User: My target is a PTS EIIB type-3 domain-containing protein from Bacillota, paired with a 65-residue minibinder.

Target: MLVYICCSGGATSSLFCSKIGQASDEKVLVEHIFIVLQDLEHLMESYDMILAYGPAELLNDRQVEKYHLDKIITSVWIAPQVRYLKETIFKAMMPYNIPVHLVDMRAFGTMNGKKALDDIKASL

Starting binder: GLEGLTEEEKIIILFFEEFKESLKEHPDDEDKEELIEFIKELIKESDNPDFIEELKKALKEVKNI

A model of the two together, with the target as the first chain:
């Protein structure tokens, strides 16, 4: 399955996603969404979970149609720095039945990958 | 300065700078209040005076948003 971490592109987001991957006992890939999309079928077969990170600008009808994101994304998690987009992203993902969540601010700020992973798994 | 901080503490300060910039451009009272509470919790828990000093600077800046 693929979980999308929507982030600002700041220095902390890839480190945070790495901390989530490190907290898992399962085979987890942490990678930028456009790298994942280049080899999607192989990567989806190779890993139990893909934590793909990338921009909010991916999350609209045009990009969903282009990349078939409605068949790919299990859930969206919004990093604290882009929380201001939560209503826009929720409305954009609602027609596709893709759930949208907020990453816990304290988990993100302290790089608590375990807490974030637990929240992601609990939402499944 | 940041020379008295651990790598983990530096990352936390960087996160606060990133979130502070987001709040300046896109104000949200609930997010602001949550960030203020988070900074206060870290000030209360920390034993590092250099980190506390940086946290107090961040708290003052966020309150003025």
């Amino acid at each position: 399955m693929l979980v999308y971490i929507c982030c600002s592109g700041g220095a902390t987001s890839s480190l945070f996603c790495s901390k989530i991957g490190q907290a898992s006992d399962e085979k987890v890939l942490v990678e930028h969404i456009f790298i994942v999309l280049q080899d999607l079928e192989h990567l989806m077969e190779s890993y139990d979970m893909i934590l793909a990170y990338g921009p909010a600008e991916l999350l609209n009808d045009r990009q969903v149609e282009k990349y078939h994101l409605d068949k790919i994304i299990t859930s969206v998690w919004i990093a604290p720095q882009v929380r201001y987009l939560k209503e826009t992203i929720f409305k954009a993902m609602m027609p596709y039945n893709i759930p949208v969540h907020l990453v816990d601010m304290r988990a993100f700020g302290t790089m608590n990958g375990k807490k974030a992973l637990d929240d992601i798994k609990a939402s499944l | 300065g940041l020379e008295g901080l651990t790598e983990e503490e530096k990352i936390i300060i960087l996160f606060f700078e990133e979130f502070k910039e987001s709040l300046k451009e896109h104000p949200d009272d609930e997010d602001k209040e949550e960030l203020i509470e988070f900074i206060k919790e870290l000030i209360k828990e920390s034993d590092n005076p250099d980190f506390i000093e940086e946290l107090k600077k961040a708290l003052k800046e966020v309150k003025n948003i």

What is the site like?

Reply: The target offers a largely nonpolar patch around Pro80, Met105, Phe108 and Gly109, with Leu15 and Met111 nearby. Its Thr12 and Gln81 can form hydrogen bonds, while Arg83 and Arg106 supply positive charge. The binder meets this surface with its first two helices. All structures and outcomes here are computed predictions, not experimental measurements.

Each mutant is compared with the baseline, the best design so far, and its mutations carry forward only if it ranks higher.

User: What does K24R do? Binder Lys24, in helix 1, has no lasting contact with the target.

Reply: The mutant ranks about level with the baseline. Arg24 doesn't engage the target either, and it keeps the positive charge, which probably explains the tie.

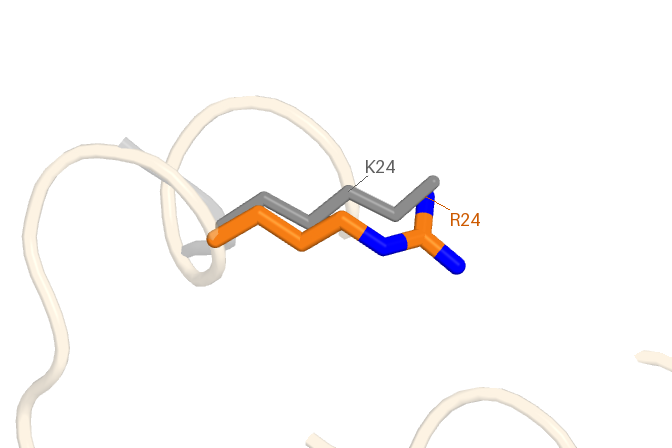
K24R, with the old side chain gray and the new one orange; target residues, blue in other close-ups, are too distant to appear. In every panel, a dashed line is a polar contact in that particular model; the text goes by what most predictions agree on, which may be fewer bonds.

User: How about L2M, E3V and I11P? The first two sit in a loop off the interface, while Ile11 in helix 1 rests against target Leu15 and Met111.

Reply: This mutant ranks higher and becomes the baseline. Pro11 touches the same two residues, and Met2 and Val3 make no steady target contact. Proline can suit the start of a helix, but the contacts don't explain the gain, and no single mutation can be credited.

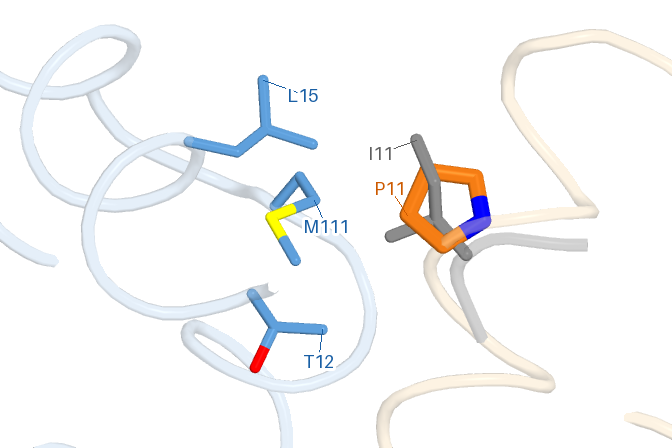
I11P beside target Thr12, Leu15 and Met111.

User: And F15M, D31E and L35V? Phe15 in helix 1 nestles among target Pro80, Gln81, Met105, Phe108 and Gly109. In helix 2, Asp31 forms a salt bridge with target Arg83, and Leu35 touches Met105.

Reply: It ranks far lower. Binder Met15 retains only target Phe108 and Gly109, Glu31 merely grazes Pro80 and Arg83, and Val35 still reaches Met105. Several neighboring helix 1 contacts disappear too. Losing the broad aromatic ring is a plausible cause, though the mutations aren't separated.

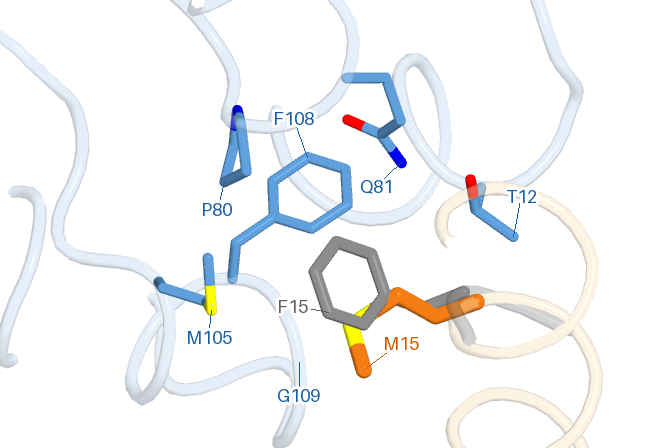
F15M among target Thr12, Pro80, Gln81, Met105, Phe108 and Gly109.

User: What about E18H, H26M and E41Y? Glu18 in helix 1 hydrogen-bonds to target Thr12, Gln81 and the backbone of Ala11 and Thr12. Loop residue His26 leans on target Tyr84, and Glu41 in helix 2 pairs with Arg106.

Reply: The mutant underperforms heavily in silico. No reliable binding arrangement is predicted, so there are no new contacts to interpret. Removing both acidic side chains may cost the polar interactions that orient the binder.

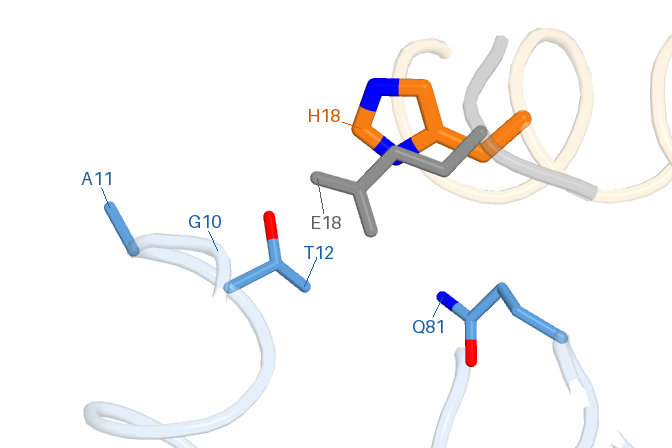
E18H with target Gly10, Ala11, Thr12 and Gln81.

User: What if F15Q alone replaces the ring lying between target Pro80, Met105 and Phe108?

Reply: That ranks far below the baseline. Gln15 hydrogen-bonds to the backbone of target Phe108 and touches Thr12 and Met111, but leaves Pro80, Gln81, Met105 and Gly109. A polar amide apparently cannot replace the ring's coverage of this patch.

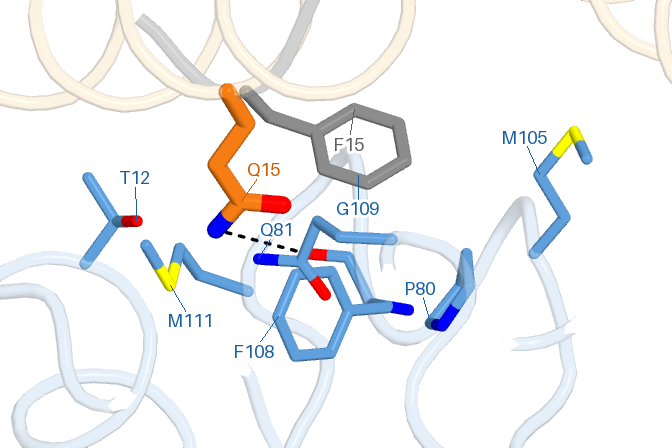
F15Q with target Thr12, Pro80, Met105, Phe108 and Met111 among its surroundings.

User: Binder Leu14, in helix 1, lies against target Thr12. How does L14M fare?

Reply: The ranking hardly moves, so leucine stays. Met14 only brushes target Ala11 and Thr12, suggesting that close packing here contributes little.

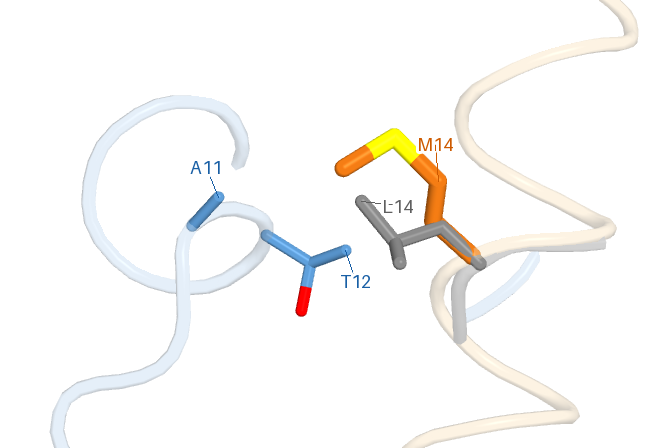
L14M next to target Ala11 and Thr12.

User: Consider F19K, H26M and E34W. Phe19 in helix 1 covers target Pro80 and Met105, and His26 touches Tyr84. Glu34 in helix 2 contacts target Met105 and forms salt bridges with Arg83 and Arg106.

Reply: This combination ranks much lower, and its placement on the target is uncertain. Putting lysine against nonpolar residues while removing an acid beside the arginines could be doubly unfavorable, but that is an inference from chemistry.

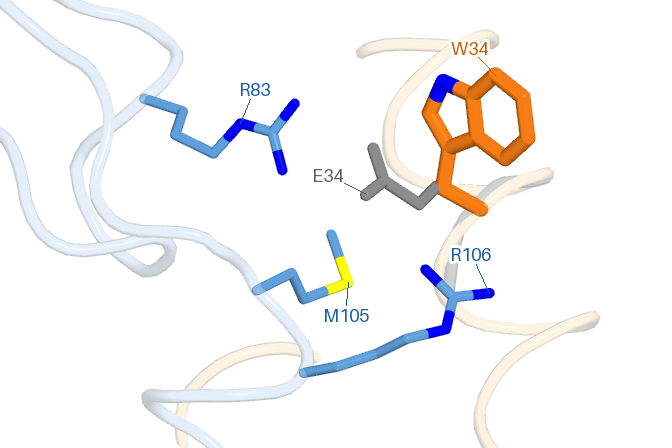
E34W, overlaid on the baseline's pose, near target Arg83, Met105 and Arg106.

User: What happens with E18S, H26N and F38W? Glu18 bonds to target Ala11, Thr12 and Gln81, and His26 meets Tyr84. Phe38 in helix 2 spans target Met105, Arg106, Gly109 and Thr110.

Reply: In silico, it underperforms by a wide margin. Asn26 and Trp38 keep their predecessors' partners, but Ser18 bonds only to target Gln81, and binder Pro11 and Leu14 lose their contacts. Serine may be too short to hold that end of helix 1 in place, though the bulkier tryptophan could also shift it.

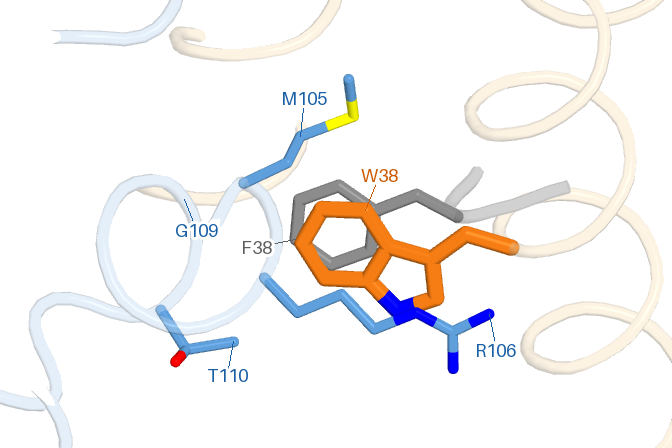
F38W against target Met105, Arg106, Gly109 and Thr110.

User: And E18D, E34P and L35V? Glu18 has that same hydrogen-bond network, Glu34 pairs with both target arginines, and Glu34 and Leu35 touch target Met105.

Reply: The mutant ranks far lower. Asp18 scarcely reaches target Gln81. Pro34 and Val35 still touch Met105, but position 34 loses its salt bridges. New contacts, including binder Glu45 pairing with target Arg106, don't compensate. The shorter acid and a proline disturbing helix 2 are both plausible causes.

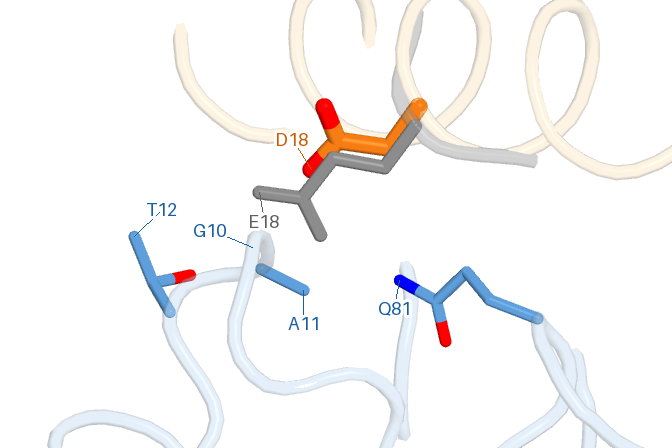
E18D near target Gly10, Ala11, Thr12 and Gln81.

User: Binder Ile12, in helix 1, touches target Thr110. What does I12T do?

Reply: It outperforms the baseline in silico and is carried forward. The binder's new Thr12 sits against target Gly109 and hydrogen-bonds to its backbone, while binder Asp31 adds packing against Arg83. Glycine leaves its backbone accessible, which likely suits a small side chain bearing a hydroxyl.

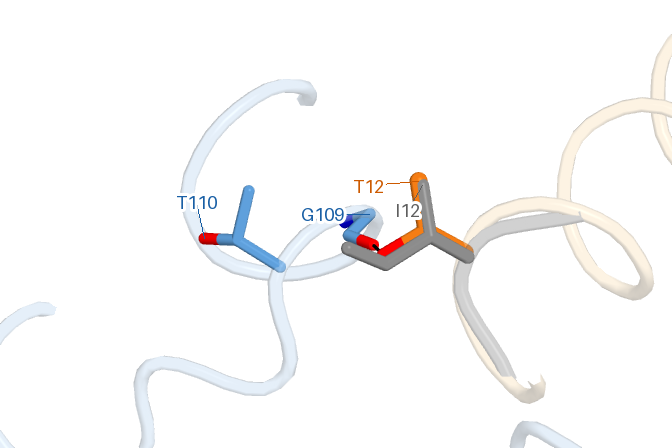
I12T beside target Gly109 and Thr110.

User: How about F19L, H26V and E41F? Currently Phe19 touches target Pro80 and Met105, His26 contacts and hydrogen-bonds to Tyr84, and Glu41 pairs with Arg106.

Reply: Together they rank much lower. Leu19 now meets target Arg106 and Gly109, the Val26 backbone bonds to Arg106, and Phe41 touches Ala11. Such different partners suggest that the binder has reoriented, giving up interactions such as its Glu34 salt bridge to target Arg106.

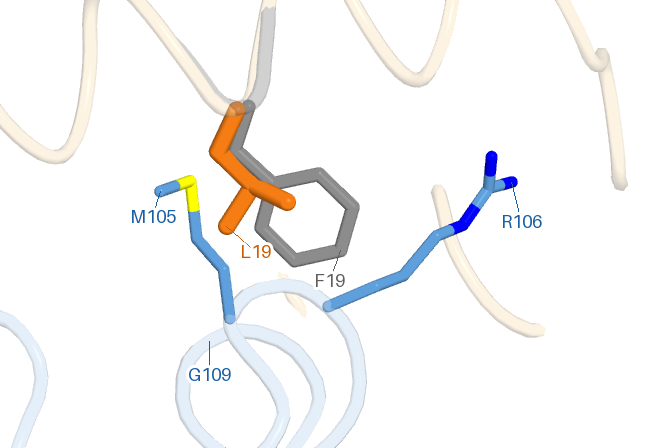
F19L, with the old binder overlaid on the new pose, near target Met105, Arg106 and Gly109.

User: What about F19M, D31E and K44A? Phe19 lies on target Pro80 and Met105, Asp31 pairs with Arg83, and Lys44 in helix 2 has no steady target partner.

Reply: This one ranks higher, so all three mutations enter the baseline. Met19 contacts target Pro80 and Gln81, Glu31 keeps the salt bridge while also reaching Met105, and Ala44 stays off the interface. Flexible, nonpolar methionine may fit well here, but its contribution isn't isolated.

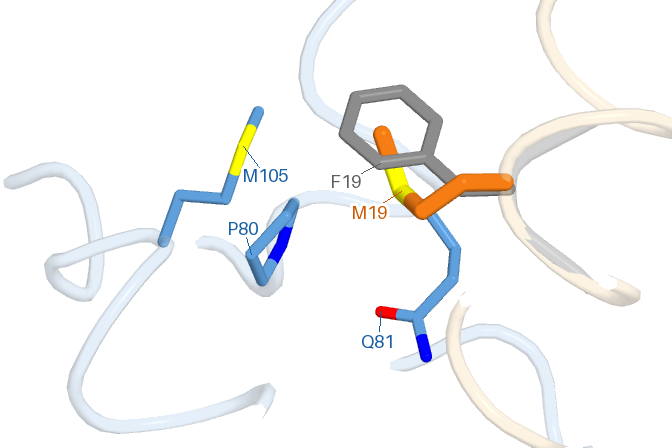
F19M with target Pro80, Gln81 and Met105.

User: Suppose K24R, E31D and K57Q come together. Glu31 contacts target Arg83 and Met105, whereas neither Lys24 nor Lys57, in helix 3, engages the target.

Reply: The result is roughly a tie, and the baseline stands. Asp31 keeps the Arg83 salt bridge but loses Met105, while Arg24 and Gln57 find no partners. The extra reach of glutamate seems dispensable.

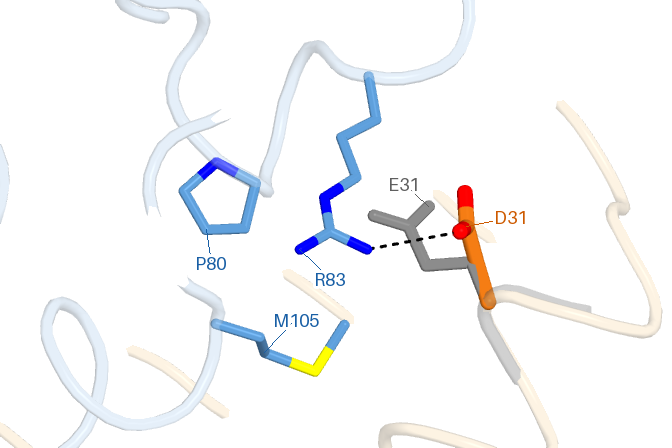
E31D near target Pro80, Arg83 and Met105.

User: And E18L, F38D and E41W? Glu18 bonds to target Ala11, Thr12 and Gln81, Phe38 covers Met105, Arg106, Gly109 and Thr110, and Glu41 pairs with Arg106.

Reply: It underperforms severely in silico. Leu18 just skims target Thr12 and Gln81. Asp38 forms a salt bridge with Arg106 but abandons the ring's other partners, and Trp41 lies against Arg106. Binder Glu31 also loses its salt bridge. The lost hydrogen bonds and nonpolar coverage probably outweigh the new contacts.

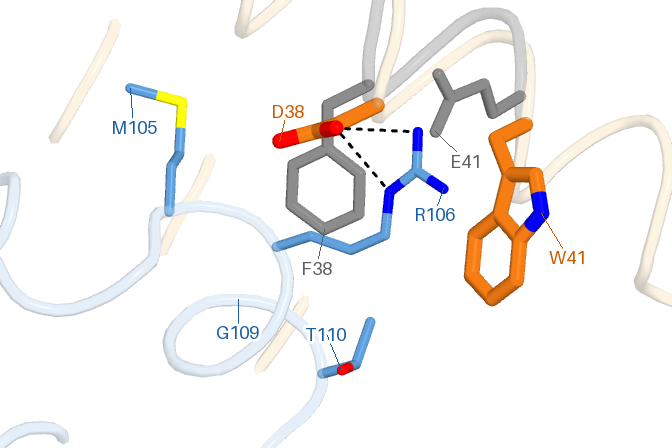
F38D and E41W with target Met105, Arg106, Gly109 and Thr110.

User: What of E31D, D50S and N64A? Glu31 touches target Arg83 and Met105, and the other two sit in helix 3 without steady target contacts.

Reply: Its rank is essentially unchanged, so none is kept. Asp31 retains the salt bridge, and Ser50 and Ala64 remain off the interface. Either acid appears adequate opposite target Arg83.

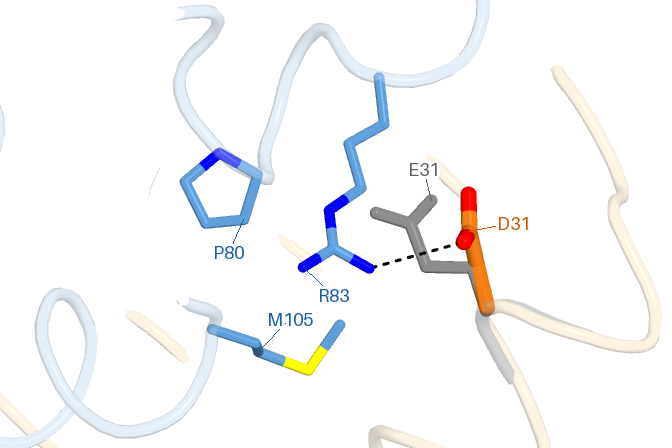
E31D alongside target Pro80, Arg83 and Met105.

User: Ser22 in helix 1 touches target Gln81 and hydrogen-bonds to its backbone. How does S22A compare?

Reply: The two rank about equally, and serine stays. Ala22 still touches Gln81 without the hydrogen bond, so that bond probably adds little, perhaps because water can satisfy the same groups.

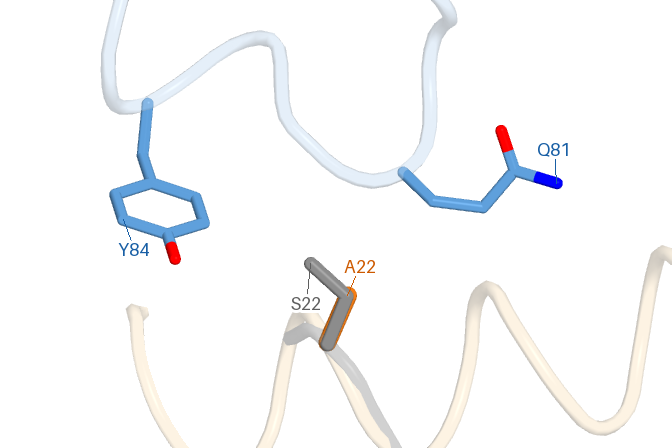
S22A beside target Gln81 and Tyr84.

User: What does F38R do on its own, replacing the ring over target Met105, Arg106, Gly109 and Thr110?

Reply: It ranks far lower. Arg38 keeps Met105 and Arg106 but loses Gly109 and Thr110, although binder Glu45 gains a salt bridge to Arg106. The likely problem is trading a flat nonpolar surface for a charged group, here beside another arginine.

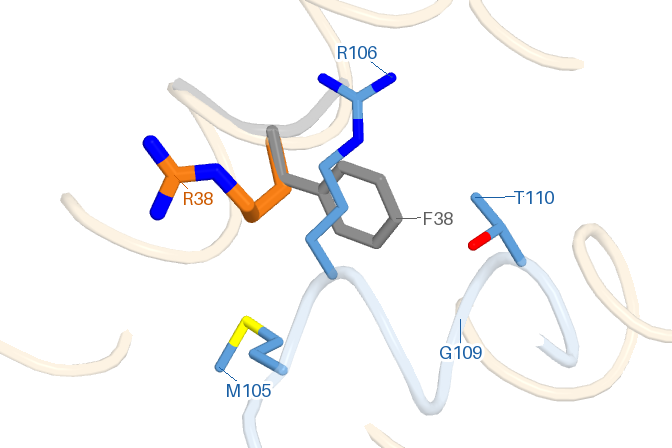
F38R against target Met105, Arg106, Gly109 and Thr110.

User: Which design is best overall?

Reply: The one carrying L2M, E3V, I11P, I12T, F19M, D31E and K44A. It ranks far higher than the starting binder, and its interface is predicted with confidence.

Final binder: GMVGLTEEEKPTILFFEEMKESLKEHPDDEEKEELIEFIKELIAESDNPDFIEELKKALKEVKNI

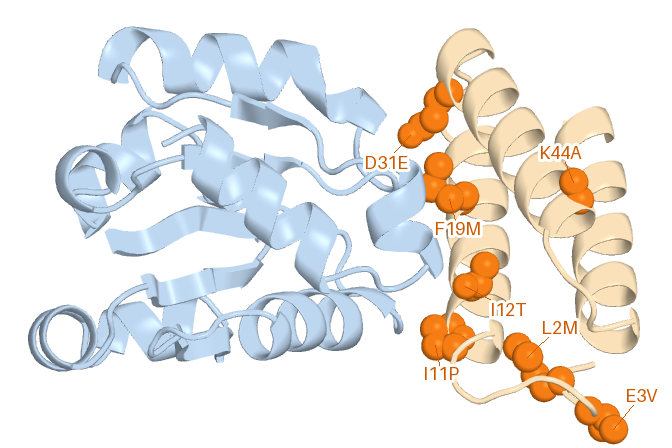
The final complex, with the target pale blue, the binder pale orange and side chains that differ from the start as orange spheres.

User: So what does this target want from a binder?

Reply: The predictions favor aromatic rings at binder positions 15 and 38, covering the target surface around Met105 and Gly109. The single mutations F15Q and F38R give the clearest evidence. Binder Pro11, Met19 and Leu35 extend that nonpolar face, and threonine is favored over isoleucine at position 12, where it bonds to the target's Gly109 backbone.

Around this core, they favor binder Glu18 reaching target Ala11, Thr12 and Gln81, and acids at positions 31, 34 and 41 facing the target's arginines. Every mutant replacing Glu18, Glu34, Glu41 or His26, which rests on target Tyr84, ranks far lower, though always with other mutations present. Binder positions 14 and 22 tolerate modest changes, and either acid can serve at 31.

On these predictions, avoid polar or charged replacements for the two rings, and be wary of shortening or neutralizing Glu18 or removing the acids opposite target Arg83 and Arg106.